# Antibody Fv variants against an ABM domain-containing protein

The target is an ABM domain-containing protein, whose residues carry no prefix: MSFFVRARFEVPPRRRAEFEQLALALREQARDEPGTLTYRWFSAGQGSYTVIEQYTDPAAGVAHNQRAAALLERVAGCAELMAAEIYGSVDDRLRSWAAAQPQVTVLPEVPQD

Starting Fv, with heavy (H:) and light (L:) chains each numbered sequentially: VH: EVQLVQSGAEVKKPGSSVKVSCKASGGTFRNYAFSWVRQAPGQGLEWMGGIFPINGATNYAQKFQGRVTITADESTSTAYMELSSLRSEDTAVYYCARAKSPSSGPQIWGQGTLVTVSS VL: NFMLTQPHSVSESPGKTVTISCTRSSGSIGKYFVYWYQQRPGSAPTTVIYRYDERPSGVPDRFSGSIDSSSNSASLTISGLKTEDEADYYCQSLDGKTFEKVFGGGTKLTVL

Structure prediction before any mutation:
């Protein structure tokens, strides 16, 4: 079952060019990830950025994070994660990761019969 | 103008509890994270915990786990910190502080609330 | 948890420059932002440096922040010292595993 992530970042003025290059690098890397269905960056201006991600399953999300670890570490050095939402069904690993981070919310899918 | 206004000073006996309030004005309350930071006389700043009203998540420093409860009331734009099983070493000024996210450092601080724990 | 170590006190003359260090005991200083707070006697803290080196509105440009990866430290630099800068200064950073906020021990700045 696919799941979605929406994450919002704030970036200091002097670091915005660096951040945007990292965001583009993450997007380019995601093009080569078979389990990553969507990976798109959006700007709200004034250093506020949102990424929309979609993965085929929780294992695909883990694979993306492992493969992108160096780029994600550089993002953490120049941007602050303000809030994140994970939409859909998650496994125990992803649930534990989310529970350890107060800005992360897991939103289950509305049940169907 | 954004302000954080805290409840007044309290004198408490050991073993009792205290609940300090922090009313936020300005901005959208649920969009900010609120922390509680204390300072014992002559000592430094010590983070106790925080709350993110948008999802209700709380996070407590390990030292205070089990004794501190942090809550928020969106309808009154007020955050609360309750500390139980008070000891004399809990005598301190307690500050609330507002940040843009749970991971951000505060940008706005309340005036502080003195809690004195004595027999 | 990690520790943030600051000198207990520093002093310097008006008009001069002082640098206050903040050394992180474990984990990279460059991975989690450092914030600096000023606390004048009897007053609540105020934020003077945000996210390593950004000044909030109203903070004079003589306040600046930096980091040094080789010493795993952050620094607050105050140039053109004024007597009103006499205060306690605290650094703060995040524990990336627990999301606890950790303050340094504080530095008393005396302007002589």
């Amino acid at each position: 079952m696919s799941f979605f992530v929406r994450a919002r970042f704030e970036v200091p003025p002097r670091r915005r060019a660096e951040f945007e290059q990292l965001a583009l690098a993450l997007r380019e890397q995601a093009r080569d990830e078979p389990g990553t269905l969507t990976y798109r960056w959006f700007s709200a201006g004034q250093g506020s950025y949102t990424v929309i991600e979609q993965y085929t399953d929780p294992a695909a999300g883990v694979a993306h994070n492992q493969r992108a670890a160096a780029l994600l570490e550089r993002v953490a050095g120049c941007a602050e994660l303000m809030a994140a939402e994970i939409y859909g069904s998650v496994d125990d690993r992803l649930r534990s990761w989310a529970a350890a981070q107060p800005q992360v919310t897991v939103l289950p899918e509305v049940p169907q019969d | 103008e954004v302000q954080l206004v805290q409840s007044g000073a309290e004198v408490k006996k050991p073993g009792s509890s205290v609940k300090v309030s922090c009313k936020a004005s300005g901005g959208t309350f649920r969009n900010y994270a609120f922390s509680w930071v204390r300072q014992a006389p002559g000592q430094g700043l010590e983070w106790m915990g925080g709350i993110f009203p948008i999802n209700g998540a709380t996070n407590y420093a390990q030292k205070f786990q089990g004794r501190v409860t942090i809550t928020a009331d969106e309808s009154t734009s007020t955050a609360y910190m309750e500390l139980s099983s008070l000891r004399s070493e809990d005598t301190a000024v307690y500050y609330c502080a507002r940040a843009k996210s749970p991971s951000s450092g505060p940008q706005i601080w309340g005036q502080g609330t003195l809690v004195t724990v004595s027999s | 948890n990690f520790m943030l170590t600051q000198p207990h006190s520093v002093s310097e003359s008006p008009g001069k420059t002082v640098t206050i260090s903040c050394t992180r005991s474990s984990g990279s200083i460059g991975k989690y932002f450092v914030y600096w707070y000023q606390q004048r006697p009897g007053s609540a803290p105020t934020t003077v440096i945000y996210r390593y080196d950004e000044r909030p509105s109203g903070v004079p440009d003589r306040f600046s922040g930096s980091i040094d990866s080789s010493s795993n430290s952050a620094s607050l630099t105050i140039s053109g010292l004024k007597t009103e800068d006499e205060a306690d200064y605290y650094c703060q950073s995040l524990d990336g595993k627990t999301f606890e906020k950790v303050f340094g021990g504080g530095t008393k700045l005396t302007v002589l």

All structures and outcomes here are computed predictions that have not been tested by experiment.

## CDR-L1 beside the target helix

Following a change of Y to R at position L:32, the Fv is predicted to bind the target much more strongly. The tyrosine has no stable contact, while the arginine grazes A76 and its neighbour L:K31 now rests against E73. A positive charge may suit this helix because E73 is acidic, although the arginine forms no salt bridge here. This mutant becomes the incumbent, the design on which further changes are made.

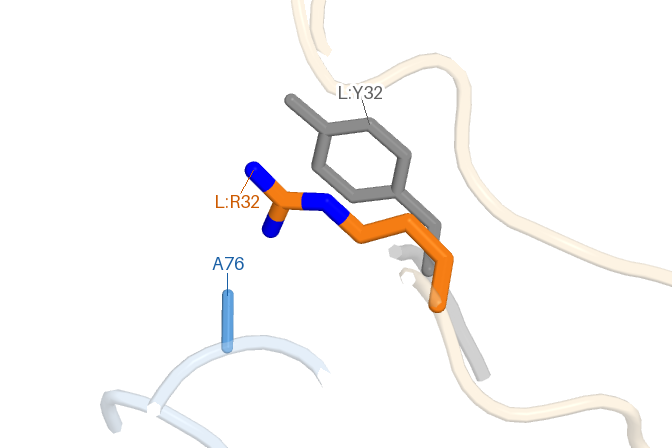
Y to R at position L:32, with the old side chain in gray, the new one in orange and target A76 in blue. These views use one predicted model apiece and draw its polar contacts as dashes; the discussion ignores those that don't recur across predictions.

## CDR-H3, CDR-L3 and the target loop at Q101 to Q103

For P to L at position H:102, predicted binding is far lower. The incumbent's CDR-H3 proline lies against the target's own P102 and Q103, whereas the mutant cannot be placed reliably. Proline restricts the backbone and may hold CDR-H3 in a shape that fits.

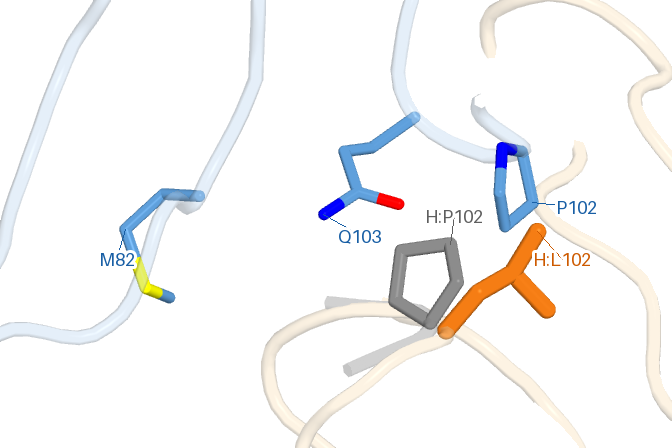
P to L at position H:102, with target M82, P102 and Q103.

With P to Y at position H:102, K to Y at L:31 and F to I at L:99, predicted affinity falls far below the incumbent's. The original residues meet E73 and the loop from Q101 to Q103, and the mutant has no dependable binding geometry. Losing the proline again may be enough, but the three effects cannot be separated.

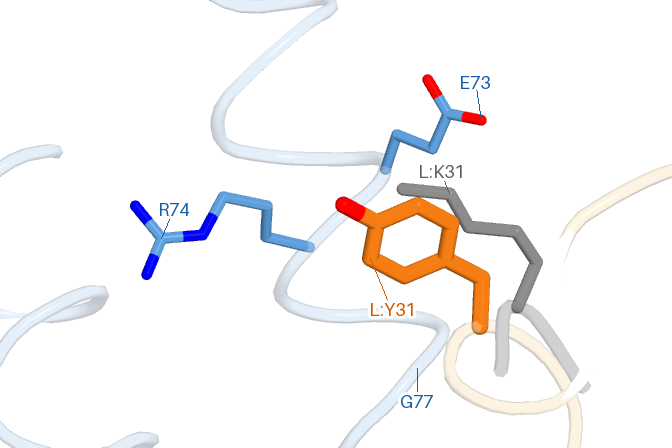
K to Y at position L:31, with target E73, R74 and G77.

The prediction for F to Y at position L:99 is little effect on binding. Both rings sit against Q101 and P102 from CDR-L3, and tyrosine adds a hydrogen bond to Q101. That bond may only repay the cost of taking the hydroxyl out of water. The incumbent stays.

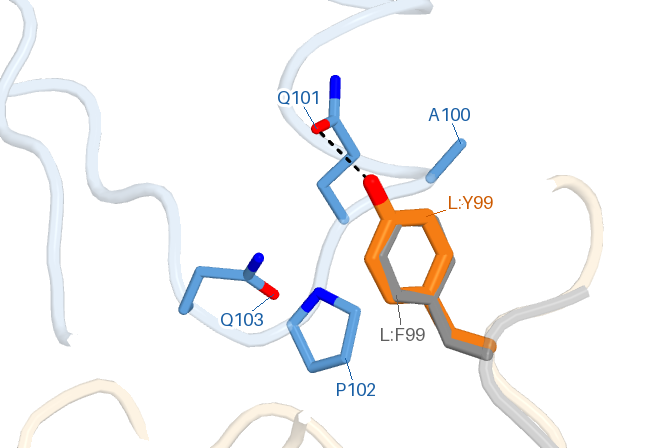
F to Y at position L:99, with target A100 to Q103.

## Around the target's E80 and E10

Between the incumbent and the mutant with S to E at position H:104, the better predicted binder is the incumbent, by a wide margin. This CDR-H3 serine hydrogen-bonds to E80, and the mutant's placement is uncertain. Glutamate probably brings both excess bulk and a repelling charge to that carboxylate.

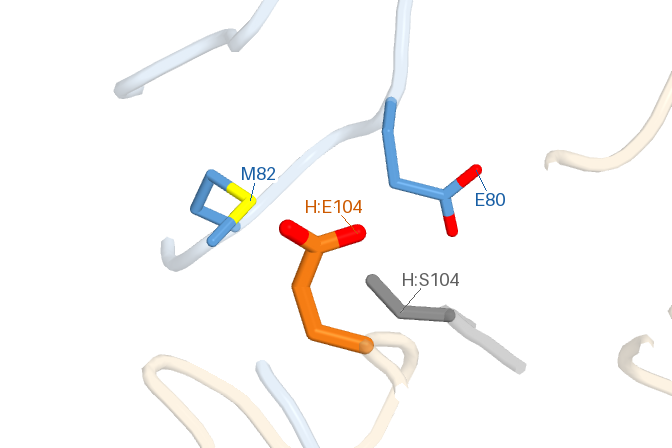
S to E at position H:104, with target E80 and M82.

In terms of binding, F to W at position L:33 is expected to make the Fv far inferior to the incumbent. Either ring covers P12, C78, A79 and E80 from CDR-L1. With tryptophan, however, H:S103 loses its hydrogen bond to the L81 backbone and L:R51 leaves P12, suggesting that the larger ring displaces nearby loops.

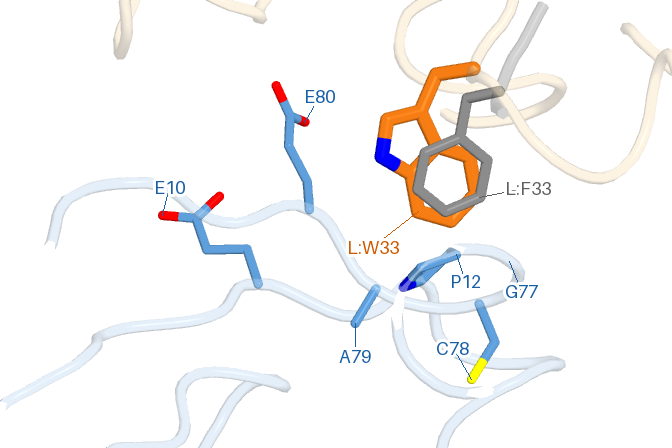
F to W at position L:33, with target E10, P12 and G77 to E80.

Following K to V at position H:100, the Fv is predicted to bind much more weakly. The lysine extends from CDR-H3 to form a salt bridge with E10 and lie against M82. No reliable complex emerges with valine, which is probably too short to reach these partners and whose branching may disturb the loop.

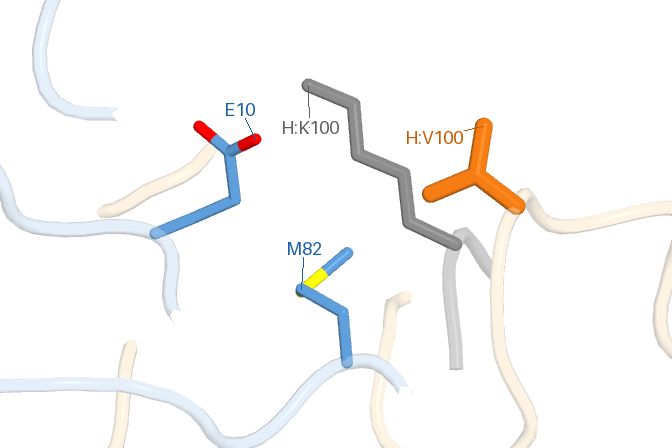
K to V at position H:100, with target E10 and M82.

## The flanking loops

For K to S at position L:31, computed binding is higher. The lysine's contact with E73 gives way to light contact with A76 and G77, and L:R32 settles onto A76. A small side chain plausibly lets CDR-L1 sit closer to the helix. The serine joins L:R32 in the new incumbent.

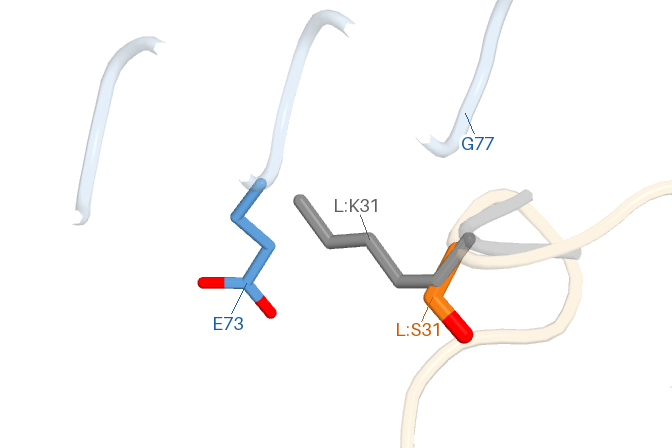
K to S at position L:31, with target E73 and G77.

With T to I at position H:28, I to P at H:54 and F to Y at L:99, predicted affinity stays near the incumbent's. Neither H:28 in CDR-H1 nor H:54 in CDR-H2 engages the target consistently, before or after. The tyrosine keeps the ring contacts and again hydrogen-bonds to Q101. The mutant is not carried forward.

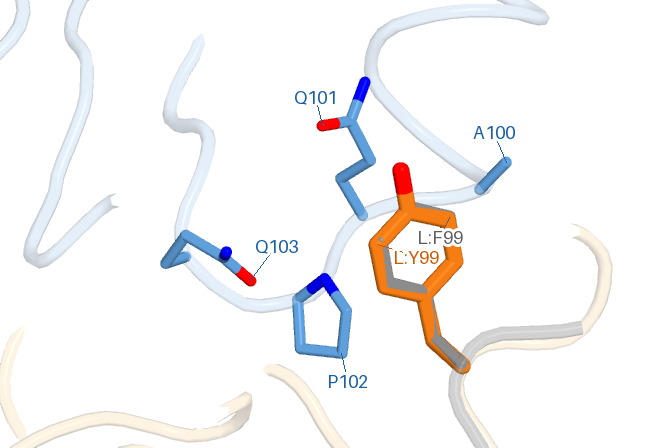
F to Y at position L:99, beside target A100, Q101, P102 and Q103.

Taken alone, T to I at position H:28 is predicted to leave binding about unchanged. Neither residue has a lasting contact with the target, which probably explains why polarity matters little here. The incumbent stands.

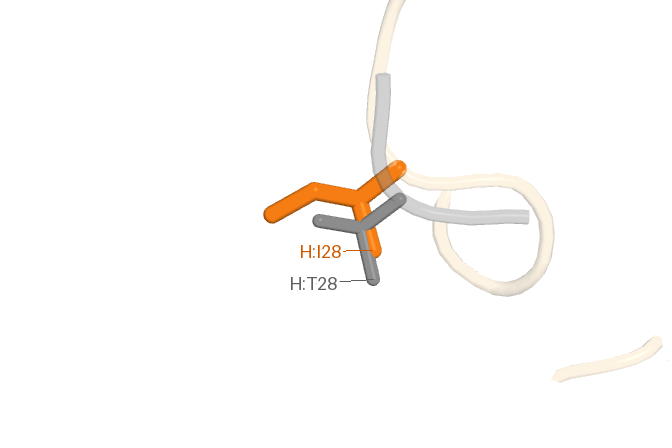
T to I at position H:28, with no target residue near enough to draw.

Of the incumbent and the mutant with F to Y at position L:33, the incumbent is the better predicted binder. Tyrosine keeps the packing on P12 and C78 to E80 and hydrogen-bonds to the C78 backbone, while L:R32 gains a salt bridge with E73. These gains do not explain the decline, though the tryptophan result also suggests a site with little spare room.

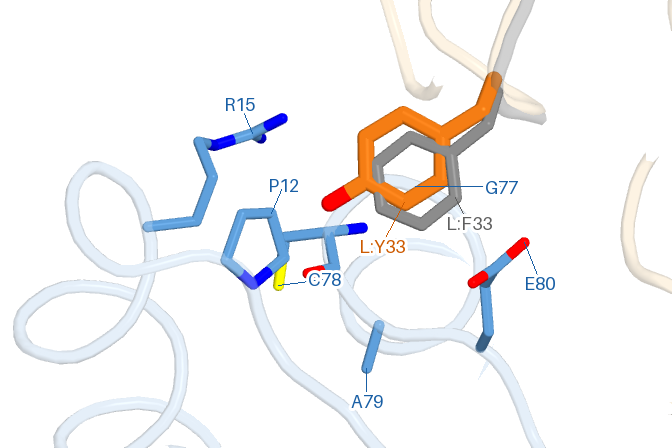
F to Y at position L:33, with target P12, R15 and G77 to E80.

In modelled binding, A to M at position H:57 leaves the Fv on par with the incumbent. Methionine extends this CDR-H2 contact from target P102 to A99 as well, but L:R32 comes away from A76. The gain and loss may cancel, and alanine is kept.

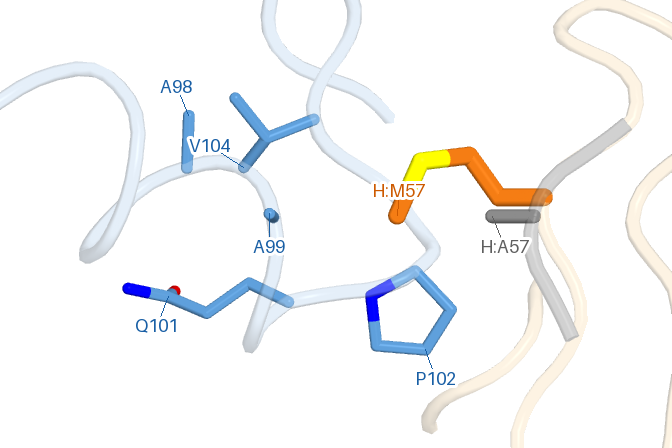
A to M at position H:57, with target A98, A99, Q101, P102 and V104.

## Between the E80 strand and the Q103 loop

Following P to W at position H:102, S to K at H:103 and F to L at L:33, the Fv is predicted to bind far more weakly. The changes remove the proline against target P102 and Q103, a serine that skims E80, L81 and Q103, and the ring over P12 and C78 to E80. The mutant finds no trustworthy placement, as with the other replacements of H:P102, but no single change can be blamed.

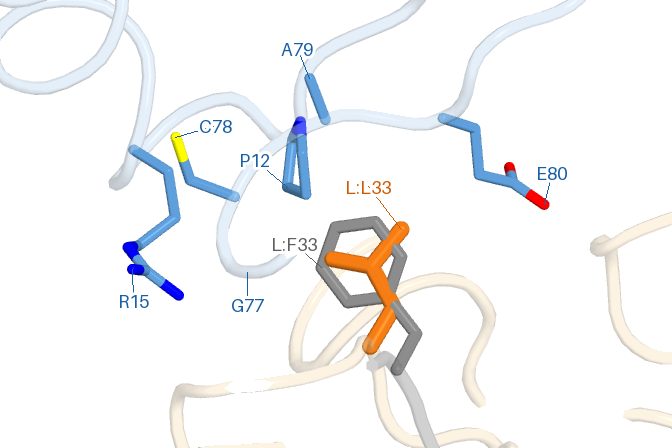
F to L at position L:33, with target P12, R15 and G77 to E80.

For S to N at position H:104, predicted binding is much lower. Asparagine hydrogen-bonds to E80 as serine does and also presses against it, so the contacts alone do not account for the loss. Since a neutral amide and glutamate both fare badly, size is a likely constraint.

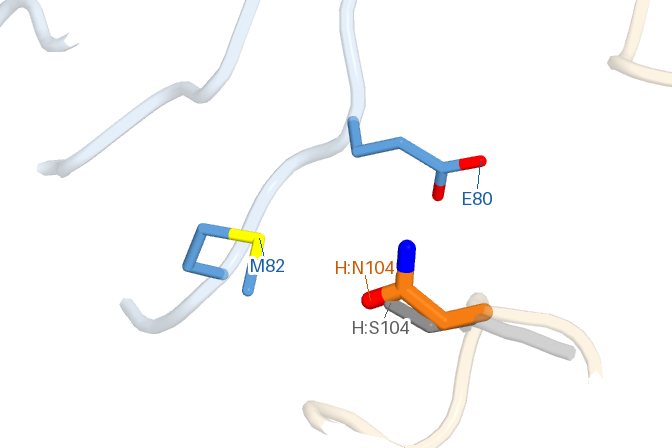
S to N at position H:104, with target E80 and M82.

With F to L at position H:52, I to F at H:54 and F to S at L:99, predicted affinity is greatly diminished. Leucine only brushes P102 and Q103, where the ring rests on Q103, and the new H:F54 hardly reaches T105. Serine hydrogen-bonds to Q101 but gives up the packing against Q101 and P102. H:N55 also loses its bond to the V104 backbone and its packing against T105, although L:R32 pairs with E73. Reduced aromatic cover of the target loop is a plausible cause.

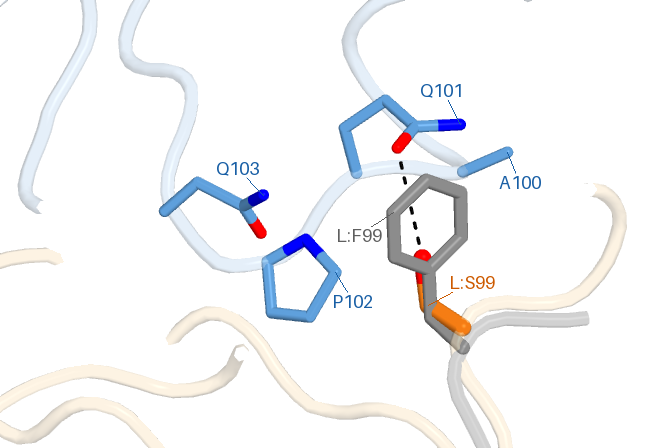
F to S at position L:99, with target A100 to Q103.

The prediction for T to I at position H:28, P to L at H:106 and F to Y at L:99 is enhanced binding. Neither heavy-chain position holds a target contact in either design. The tyrosine adds packing against A100 and a hydrogen bond to Q101, L:R32 gains a salt bridge with E73, and H:K100 loses its own with E10. The changes at H:28 and L:99 are neutral in earlier mutants, so H:L106 may act indirectly by reshaping CDR-H3, but it is not tested alone. All three pass into the incumbent.

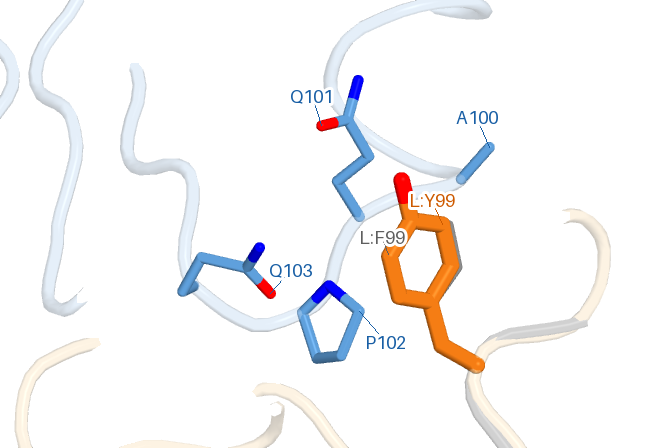
F to Y at position L:99, shown with target residues A100 to Q103.

Between this incumbent and the mutant with S to W at position H:103 and G to T at L:30, the better predicted binder is the mutant. The serine's hydrogen bond to the L81 backbone is exchanged for an indole that lies across L81, A83, A84 and Q103 and bonds to the backbone of target P102. H:N55 and H:A57 shift from target P102 to Q103, and H:P102 also leaves that proline. Position L:30 only grazes G77 with either residue. Covering the nonpolar strand residues is the likelier source of the gain, though neither change is isolated. Both are kept.

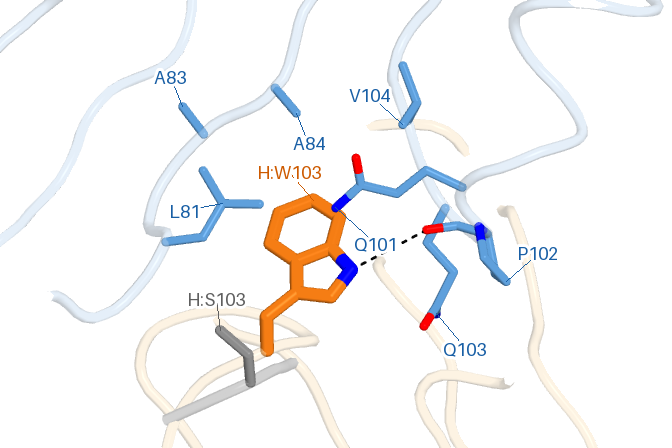
S to W at position H:103, with target L81, A83, A84 and Q101 to V104.

## The whole interface

The best design overall carries H:I28, H:W103, H:L106, L:T30, L:S31, L:R32 and L:Y99. Its interface is modelled with confidence, and it is predicted to bind far better than the starting Fv.

Its sequence is: VH: EVQLVQSGAEVKKPGSSVKVSCKASGGIFRNYAFSWVRQAPGQGLEWMGGIFPINGATNYAQKFQGRVTITADESTSTAYMELSSLRSEDTAVYYCARAKSPWSGLQIWGQGTLVTVSS VL: NFMLTQPHSVSESPGKTVTISCTRSSGSITSRFVYWYQQRPGSAPTTVIYRYDERPSGVPDRFSGSIDSSSNSASLTISGLKTEDEADYYCQSLDGKTYEKVFGGGTKLTVL

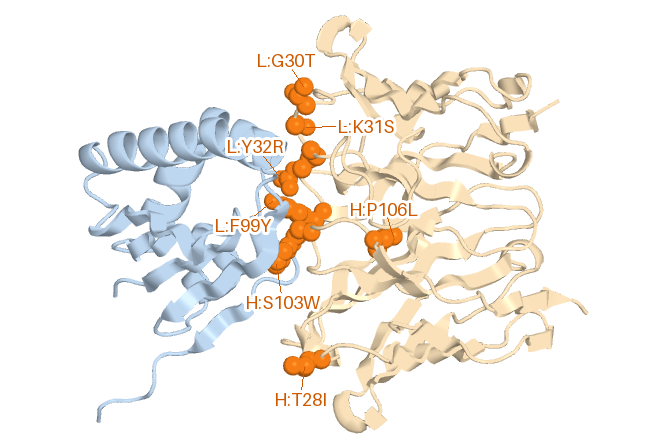
The final complex, with the target in pale blue, the binder in pale orange and side chains that differ from the start as orange spheres.

The predictions favor a binder that surrounds E80 with closely fitted partners: a small serine at H:104, hydrogen bonds from L:Y35 and the H:G105 backbone, and a salt bridge from L:R51. Beside them, phenylalanine is preferred at L:33, and L:D53 pairs with R14. Along the helix from E73 to G77, the favored combination is a small residue at L:31 with arginine at L:32.

In CDR-H3, the predictions favor proline at H:102 and lysine at H:100, which keeps its M82 contact even without the E10 salt bridge. Tryptophan at H:103 and leucine at H:106 are favored in the combinations tried. The target loop from Q101 to V104 appears best served by an aromatic ring at L:99, either F or Y, and by hydrogen bonds from H:N55.

The predictions argue against enlarging L:F33 or H:S104, replacing H:P102, and removing the rings at H:52 and L:99 together. An added hydrogen bond or packing contact is not in itself a sign of better predicted binding.